The target is demethylmenaquinone methyltransferase from Nitrospirota: MVRAERSPIHDQPEEAAKAVSTWSGQAREQAVQRMFTAIAGVYDLNNTLLSFGLHHHWKRLTASYVPTVTNGRALDIGAGTADLALLIEPKMGREGHVIASDLNHAMLAEGLRKVTGRGLRDRITCLQANAEQLGFPDETFHAVTTGFCMRNVGNLTQAFTEIRRVLRPGGRFVCLEFSRPAYGWLRGLYDWYSFRLLPWIGTKVARDRTGVYEYLPASIRTFPDQERLATLLREAGFSRVEYRNLTGGIVAIHVATK

The starting binder is a nanobody (VHH): QVQLQESGGGLVQAGGSLRLSCAASGRTFNIAYMGWFRQAPGKEREFVATILWVFGETYYTDSVKGRFTISRDNAKNTVYLQMNSLKPDDTAVYYCAAPGFATRRITPPEVYDYWGQGTQVTVSS

Modelled complex:
């Protein structure tokens, strides 16, 4: 049995990133899934804190890079509460369809409640899927989106290979993820907030036992920066990769064309 | 967990028709495909037909193409197998199956994690 080791998260960002990076691929995925199962009902709150409340705006911008197509098929990976899936659904046309996928069952249950409450069960399907082994045929989708989930994937290169495989030629992968702030002062301020204030809130105010307030900031530091992520996407075989910094580079949108 | 319940089997004369039903309940998020397999006495379980739940695409083994039709009713979470022009060779226990996880391959039985109890179809000559 492989058990993820929970390491203390240091208040020095590079030391915290090194601690998180010692987790193995499958063990990391299992530990992350247990954490997200425990917090599925409050997951959006943590993203709101890390984003200073801007994540809904960033998701709308991300959806704007998804092409509008007639009878389109789209896949949202790590859909969570289905926010991106809801935003891209109109772009797939009257007869189009969106699959909102996640590995975590508790996240899917939240997404399904939102989809059902919007009357969109015939347009959006919530389905369990692993980004590293997508259970769809080659060239199924016009677009694939992710929002704040790729930093949690165990084998990022394999996930990009699978995403490219399921895209039609000329299809787009649009990835919204926390990245590296462009300015030194902003990096310092965000590091203080992420690695000191948020963990303090988690332990002292929320009395968190899951480690989520420590894990999520640290997972951002282990994730490739804007240029490294673009390089990984090109190495996976995408023909065009561009990115846009948002909020000074705290997040970035990568658009990769097959 | 997904629970699958077959119904509609029975005895029929060659050339006749039967309609099998498979109702799914429980955590239906896992149902990317639903399909039918059959097992004749002394033989291995073989693929008959499957339907992609999301897009409605259908796949059939060659021996049943044109005779069998798989369909779904989303409101009832139910998949049907309409079997026409039945032959004695179609005699088998028919199983409904669903994978626990979305997968590219749809014909090997090992990719399906949830199985019904089976329903007997007997075609008399």
């Amino acid at each position: 049995m492989v058990r993820a080791e929970r390491s203390p998260i240091h208040d020095q960002p590079e030391e915290a990133a090194k601690a998180v990076s010692t987790w193995s691929g499958q063990a990391r995925e299992q530990a992350v899934q247990r954490m997200f199962t425990a917090i599925a009902g409050v997951y959006d709150l943590n993203n709101t804190l890390l984003s200073f409340g801007l994540h809904h705006h960033w998701k709308r911008l991300t959806a704007s890079y998804v092409p509008t197509v007639t009878n389109g098929r789209a896949l949202d990976i790590g859909a969570g509460t289905a926010d991106l899936a809801l935003l891209i659904e109109p772009k797939m046309g009257r007869e189009g369809h969106v699959i909102a996928s996640d590995l975590n069952h508790a996240m899917l249950a939240e997404g399904l409640r939102k989809v059902t409450g919007r009357g969109l069960r015939d347009r959006i399907t919530c389905l369990q899927a692993n980004a590293e082994q997508l259970g769809f045929p080659d060239e199924t989708f016009h677009a694939v989106t992710t929002g704040f989930c790729m930093r949690n994937v165990g084998n990022l290169t394999q996930a990009f290979t699978e995403i490219r495989r399921v895209l039609r030629p000329g299809g787009r992968f649009v990835c919204l993820e926390f990245s590296r702030p462009a300015y030194g002062w902003l990096r310092g301020l965000y590091d203080w907030y992420s690695f000191r204030l948020l963990p303090w809130i988690g332990t002292k105010v929320a009395r968190d036992r899951t480690g989520v307030y420590e894990y999520l900031p640290a997972s951002i530091r282990t994730f490739p920066d804007q240029e490294r992520l673009a390089t990984l996407l090109r190495e996976a075989g995408f023909s065009r990769v561009e990115y846009r910094n948002l909020t000074g580079g705290i997040v970035a949108i990568h658009v990769a064309t097959k | 967990q997904v629970q699958l319940q077959e119904s509609g089997g029975g005895l029929v004369q060659a050339g006749g028709s039967l309609r099998l039903s498979c109702a799914a309940s429980g955590r239906t998020f896992n149902i990317a495909y639903m399909g039918w397999f059959r097992q004749a006495p002394g033989k291995e379980r073989e693929f008959v037909a499957t339907i992609l739940w999301v897009f409605g695409e259908t796949y059939y083994t060659d021996s049943v193409k044109g005779r069998f039709t798989i369909s779904r009713d989303n409101a009832k979470n139910t998949v049907y197998l309409q079997m026409n022009s039945l032959k004695p060779d179609d005699t088998a226990v028919y199983y409904c199956a669903a994978p626990g996880f979305a997968t590219r391959r749809i014909t090997p039985p090992e990719v399906y994690d949830y199985w019904g109890q089976g329903t007997q179809v007997t075609v008399s000559s």

The site spans the target's strand residues Arg73, His97, Ile99 and Thr125 to Gln128, loop residues including Gln133 to Pro137, and helical residues including His105, Leu112, Glu162 and Arg165. Numbering is sequential along each chain, not by antibody convention. All structures and changes in binding are computed, and none is confirmed by measurement. Each design is made from, and compared with, the best so far, called the template.

## Design 1: position 55

The first mutation puts valine in place of Phe55, a CDR2 residue resting against the target's Arg73, His97, Ile99, Thr140 and Phe141. With this change, predicted affinity falls. The binder has no reliable placement, perhaps because valine is too short to cover the surface that the ring spans.

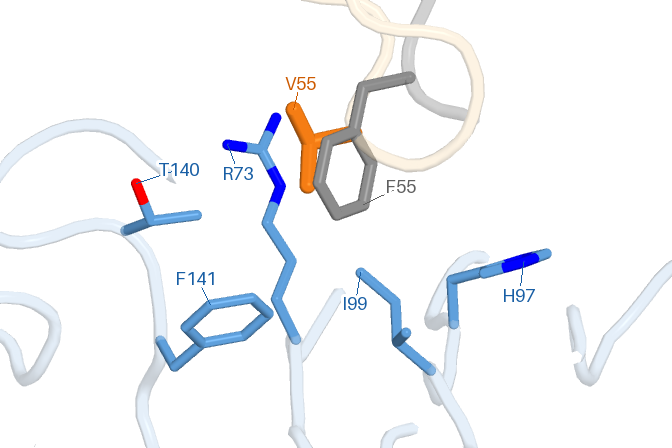
Valine in place of Phe55 near the target's Arg73, His97 and Phe141, with the old side chain gray, the new one orange and target residues blue. Here and below, any dashes link polar atoms that lie close in one sampled model; the text follows the consensus of the predictions, so the two can differ.

## Design 2: positions 27 and 104

Glycine goes in place of Arg27, which grazes the target's His105, and lysine in place of Arg104, which meets the target's Phe136 and Arg165 and forms a salt bridge with Asp138. Predicted binding is essentially unchanged, and the template stays. Gly27 makes no lasting contact, while Lys104 pairs with the target's Glu162 and remains near the like-charged Arg165. Either long, positive side chain seems able to find an acidic partner here.

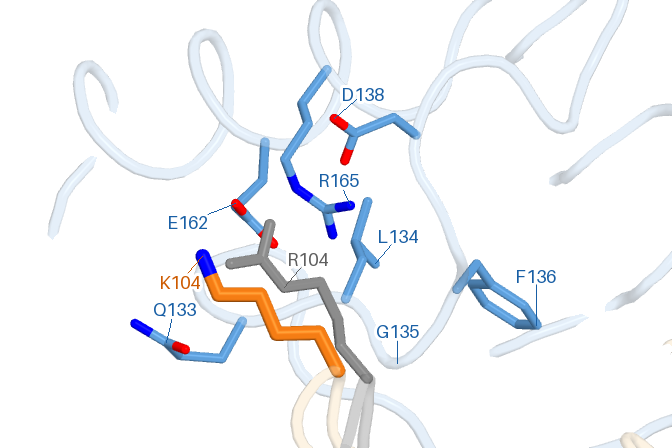
Lysine in place of Arg104, with the target's Asp138, Glu162 and Arg165.

## Design 3: positions 55 and 104

Leucine in place of Phe55 removes the ring beside the target's His97 and Phe141, and asparagine in place of Arg104 removes the charge facing its Asp138. In the prediction, this mutant looks like a step backward. No convincing complex emerges, and lost aromatic contact, a lost salt bridge or both could be responsible.

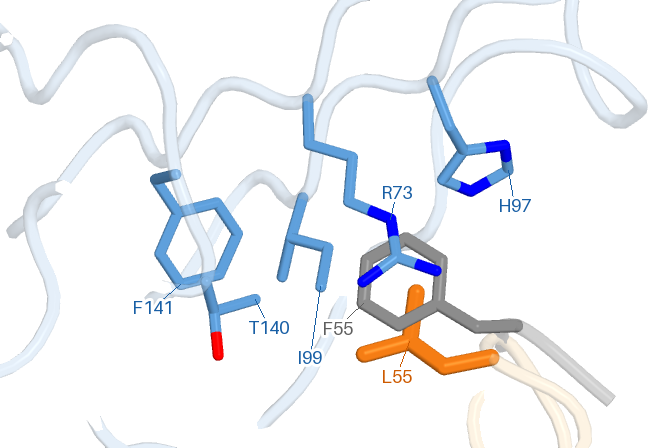
Leucine in place of Phe55, with the target's Arg73, His97 and Phe141.

## Design 4: positions 29 and 102

Methionine goes in place of Phe29, which lies against the target's His105, Leu108, Ala109, Leu112 and Cys126, and aspartate in place of Ala102, which touches its Gly135. Their predicted effect is to weaken binding. The binder's position is uncertain. A carboxylate pressed against the target's backbone could be costly to strip of water, but the two mutations cannot be separated.

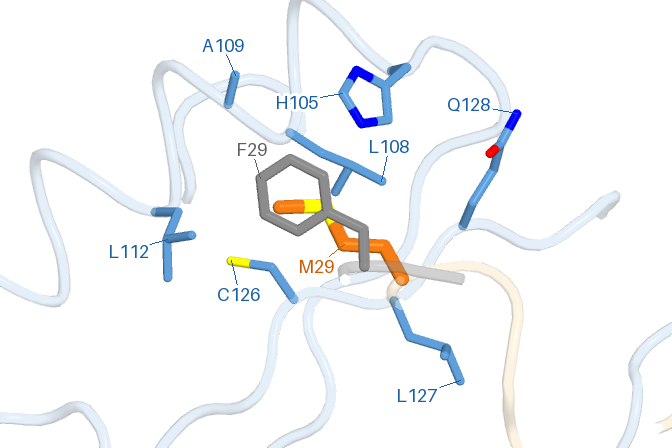
Methionine in place of Phe29, with the target's His105, Leu108 and Leu112.

## Design 5: positions 29 and 55

This design has tyrosine in place of Phe29, beside the target's Leu108 and Leu112, and glutamine in place of Phe55, beside its Ile99 and Phe141. It is predicted to underperform the template. No dependable arrangement is found. Tyrosine keeps a ring, whereas glutamine trades one for a polar amide, making position 55 the likelier cause.

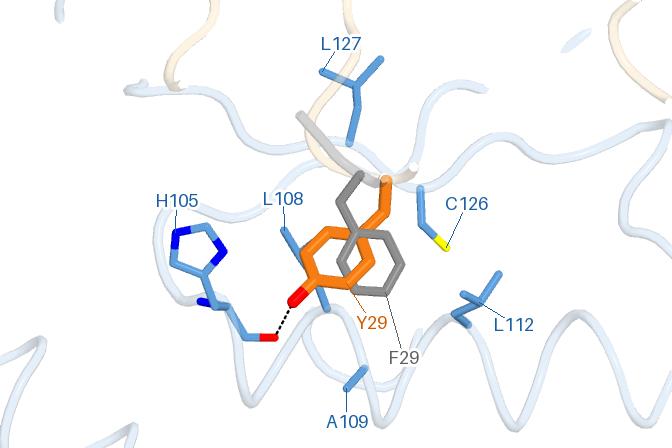
Tyrosine in place of Phe29, with the target's His105, Leu112 and Leu127.

## Design 6: position 29

Tyrosine in place of Phe29 now appears alone, at the target patch running from His105 to Leu112. It probably makes no difference to modelled binding, and the template is kept. Tyr29 retains contact only with the target's Leu108, suggesting that the wider contacts of Phe29 are dispensable. This also points to Gln55 as the liability in design 5.

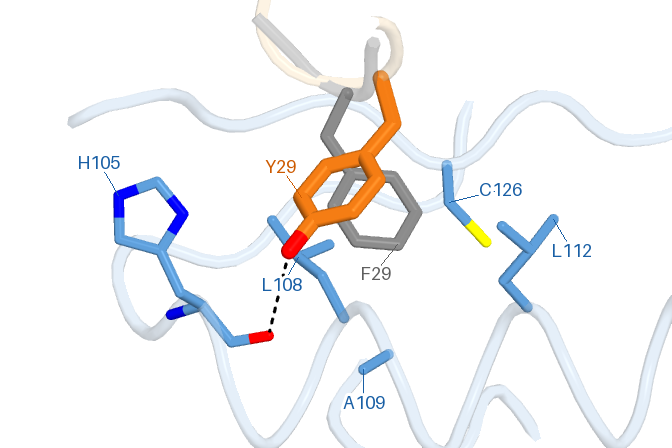
Tyrosine in place of Phe29, with the target's Leu108, Ala109 and Cys126.

## Design 7: positions 101 and 104

In CDR3, threonine goes in place of Phe101, which contacts the target's Leu103, Gln128 and Ala129, and phenylalanine in place of Arg104, the partner of its Asp138. Through these mutations, predicted affinity falls. The complex is poorly defined. As in design 3, position 104 loses its charge, though the shorter side chain at 101 may also matter.

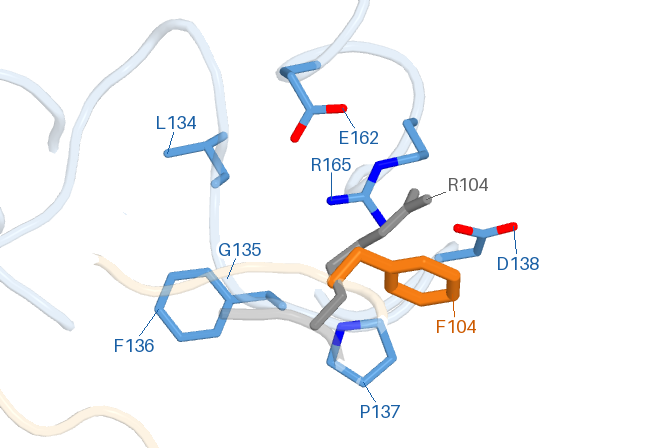
Phenylalanine in place of Arg104, with the target's Phe136, Asp138 and Glu162.

## Design 8: positions 29 and 54

Tyrosine in place of Phe29, near the target's Leu108, is joined by leucine in place of Val54, which sits against its Ile99 and Thr125. When both enter the template, predicted binding is weakened. The binder finds no settled position. Since Tyr29 alone is tolerated, the likely cause is leucine, which may crowd the target's strands.

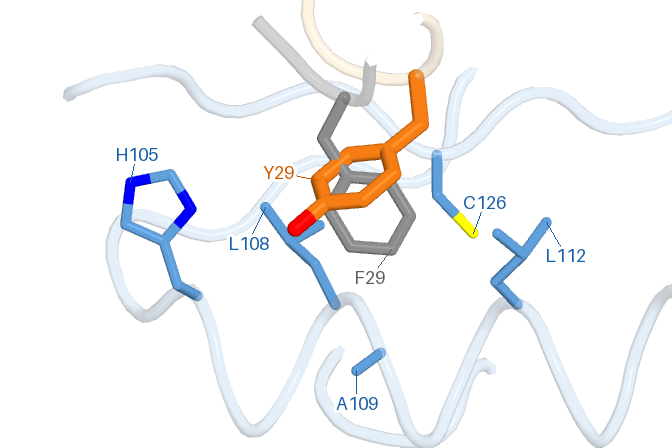
Tyrosine in place of Phe29, with the target's His105, Leu108 and Leu112.

## Design 9: positions 29 and 32

Aspartate goes in place of Phe29, beside the target's helix and Cys126, and tryptophan in place of Ala32, which only brushes its Leu127. The mutant looks like an improvement in predicted binding and becomes the template. Asp29 keeps contact with the target's Leu112, while Trp32 lies against Leu127 and Phe136 and hydrogen-bonds to the Gly135 backbone. The indole plausibly adds buried surface, but neither mutation is tested alone.

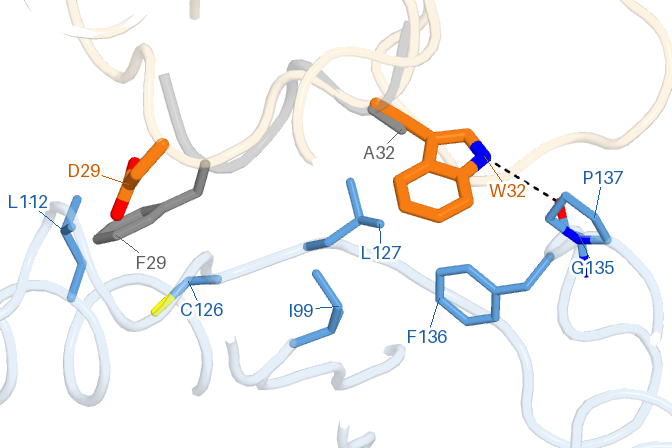
Aspartate in place of Phe29 and tryptophan in place of Ala32 near the target's Leu112, Leu127 and Phe136, with the old binder laid onto the new pose.

## Design 10: positions 30 and 100

Glycine goes in place of Asn30, lightly touching the target's Cys126 and Leu127, and asparagine in place of Gly100, lightly touching its Gln128. Together they weaken predicted binding greatly. No trustworthy placement results. Such faint contacts do not explain the loss, though exchanging glycines could alter the shape of either binder loop.

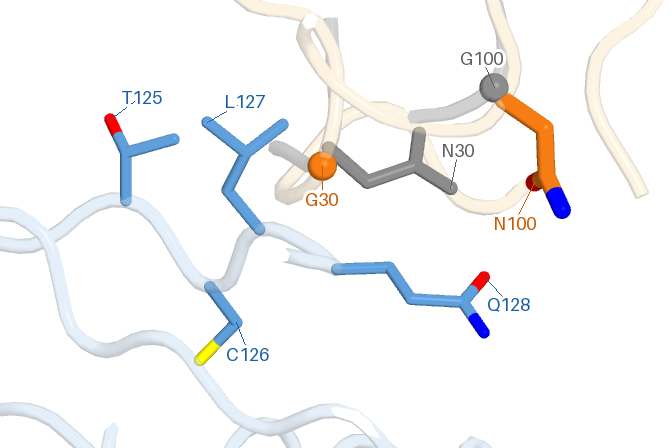
Glycine in place of Asn30 and asparagine in place of Gly100 near the target's Cys126 to Gln128, with the variant laid onto the earlier design's pose.

## Design 11: positions 32 and 100

Alanine in place of Trp32 removes the ring that meets the target's Leu127, Gly135 and Phe136, and is paired with asparagine in place of Gly100, near its Gln128. This binder is predicted to fall far short of the template. Its docking is unresolved. Losing the indole may contribute, although Asn100 is common to this design and the previous one.

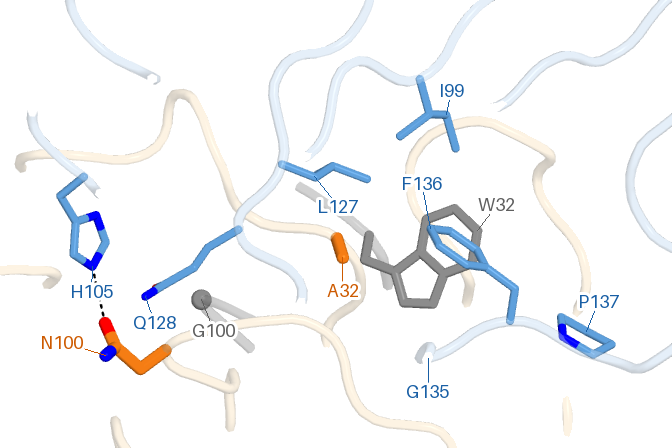
Alanine in place of Trp32 and asparagine in place of Gly100, with the target's Leu127, Gln128 and Phe136.

## Design 12: positions 32, 99 and 100

Alanine in place of Trp32 and asparagine in place of Gly100 recur, facing the target's Leu127 and Gln128, together with methionine in place of Pro99, which has no stable target contact. The combination is predicted to improve binding greatly and becomes the template.

Ala32 skims the target's Leu127, Asn100 skims Leu127 and Gln128, and Met99 makes no lasting contact. Elsewhere, the binder's Asp29 shifts from the target's Leu112 to Arg121, its Tyr33 gains a hydrogen bond to the Gly135 backbone, and its Leu52 reaches Pro137. The binder's Arg27 loses a hydrogen bond to His105, and its Val54 leaves Thr125. Only Met99 distinguishes this design from design 11, so it makes the difference in this background. Removing proline's backbone constraint may let CDR3 accommodate Asn100 and seat differently.

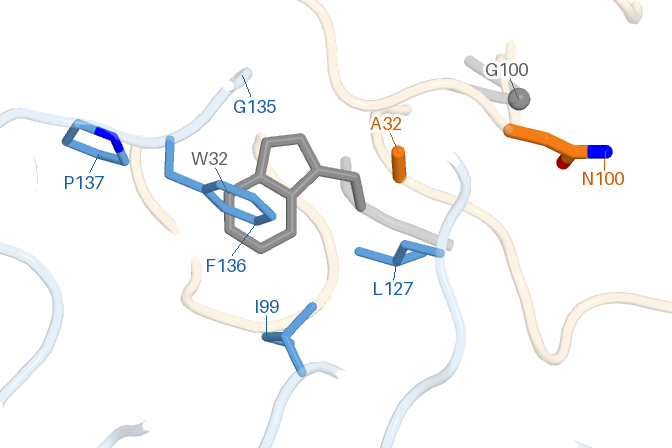
Alanine in place of Trp32 and asparagine in place of Gly100, with the target's Ile99, Leu127 and Gly135.

## Design 13: positions 55, 102 and 103

Leucine goes in place of Phe55, still beside the target's His97 and Phe141, and glutamine in place of both Ala102 and Thr103. Ala102 forms backbone-to-backbone hydrogen bonds with the target's Gln128 and Gly135 and touches Phe136, while Thr103 grazes Gln133 and Gly135. With these mutations, predicted affinity falls steeply. No credible complex forms in the model. Extra bulk at 102 could push the backbones apart, but the missing ring at 55 is also suspect.

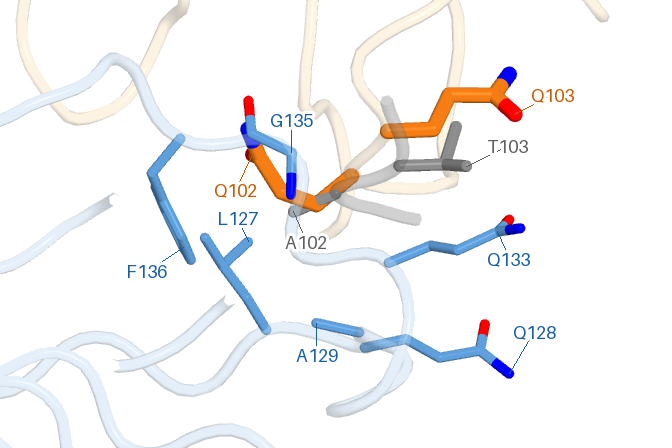
Glutamine in place of Ala102 and Thr103, with the target's Gln128, Gln133 and Gly135.

## Design 14: position 101

Methionine goes in place of Phe101, which now contacts the target's Leu103, Gln128, Ala129 and Asn130. When it is introduced, predicted binding improves, and this design becomes the template. Met101 rests only against Gln128, and the binder's Asp29 and Leu52 lose their packing against Arg121 and Pro137, respectively. The contacts do not explain the gain, though a flexible side chain may let the loop settle more easily.

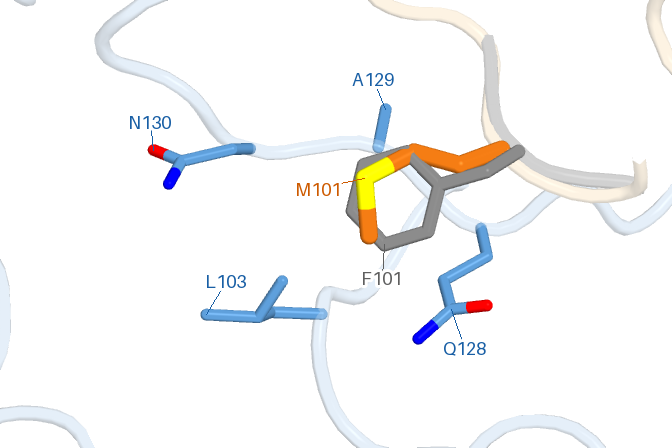
Methionine in place of Phe101, with the target's Leu103, Gln128 and Asn130.

## Design 15: positions 29 and 54

Glycine goes in place of Asp29, which now touches the target's Leu112 and forms a salt bridge with Arg121, and tryptophan in place of Val54, lodged against its His97, Ile99 and Thr125. In the prediction, this mutant is a large step backward. It cannot be placed reliably. Tryptophan may overfill position 54, as leucine seems to, and the lost salt bridge may add to the cost.

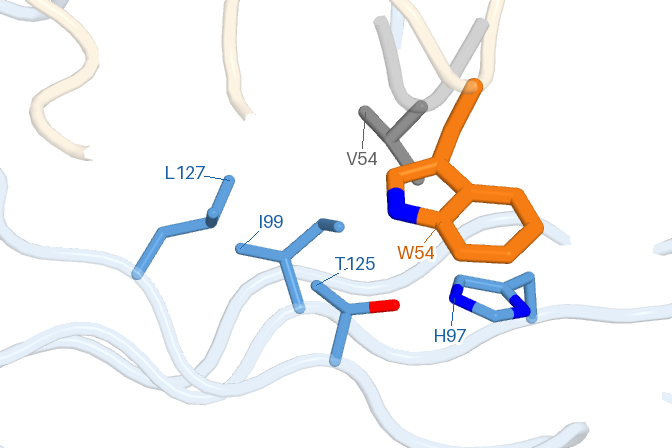
Tryptophan in place of Val54, with the target's His97, Ile99 and Thr125.

## The final design

Design 14 is the best overall, with a confidently modelled interface and far better predicted binding than the starting nanobody. It carries Asp29, Met99, Asn100 and Met101, with position 32 back to alanine.

Its sequence is: QVQLQESGGGLVQAGGSLRLSCAASGRTDNIAYMGWFRQAPGKEREFVATILWVFGETYYTDSVKGRFTISRDNAKNTVYLQMNSLKPDDTAVYYCAAMNMATRRITPPEVYDYWGQGTQVTVSS

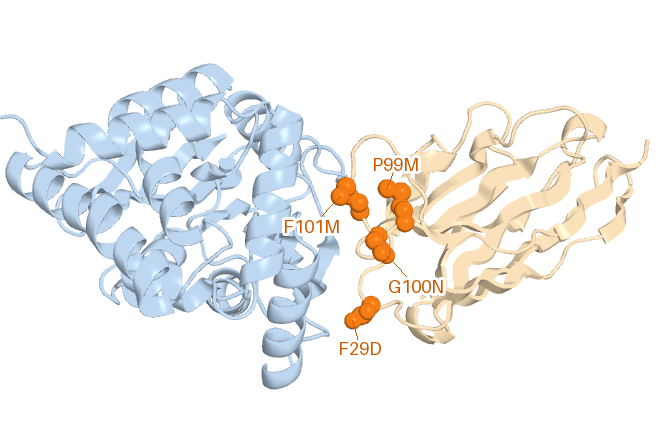
The whole final complex, with the target pale blue, the binder pale orange and side chains that differ from the start as orange spheres.

The predictions favor a binder that holds the target's strands with CDR2 and its Gln128 to Phe136 segment with CDR3. They favor phenylalanine at 55, against the target's Arg73, His97, Ile99, Thr140 and Phe141, beside a compact valine at 54. Small Ala102 suits the close backbone pairing with Gln128 and Gly135, and the binder's Tyr33 also hydrogen-bonds to Gly135. Position 104 appears to want a long, positive side chain that reaches Glu162, despite the nearby Arg165. Position 29 need not be aromatic, and aspartate there pairs with the target's Arg121. Methionine is preferred to phenylalanine at 101, and to proline at 99 when Ala32 and Asn100 are present.

The predictions disfavor smaller, nonaromatic residues at 55, larger ones at 54 or 102, neutral ones at 104, and Asn100 next to Pro99. Of these, only valine at 55 is tested alone, so the other cautions rest on combined mutations.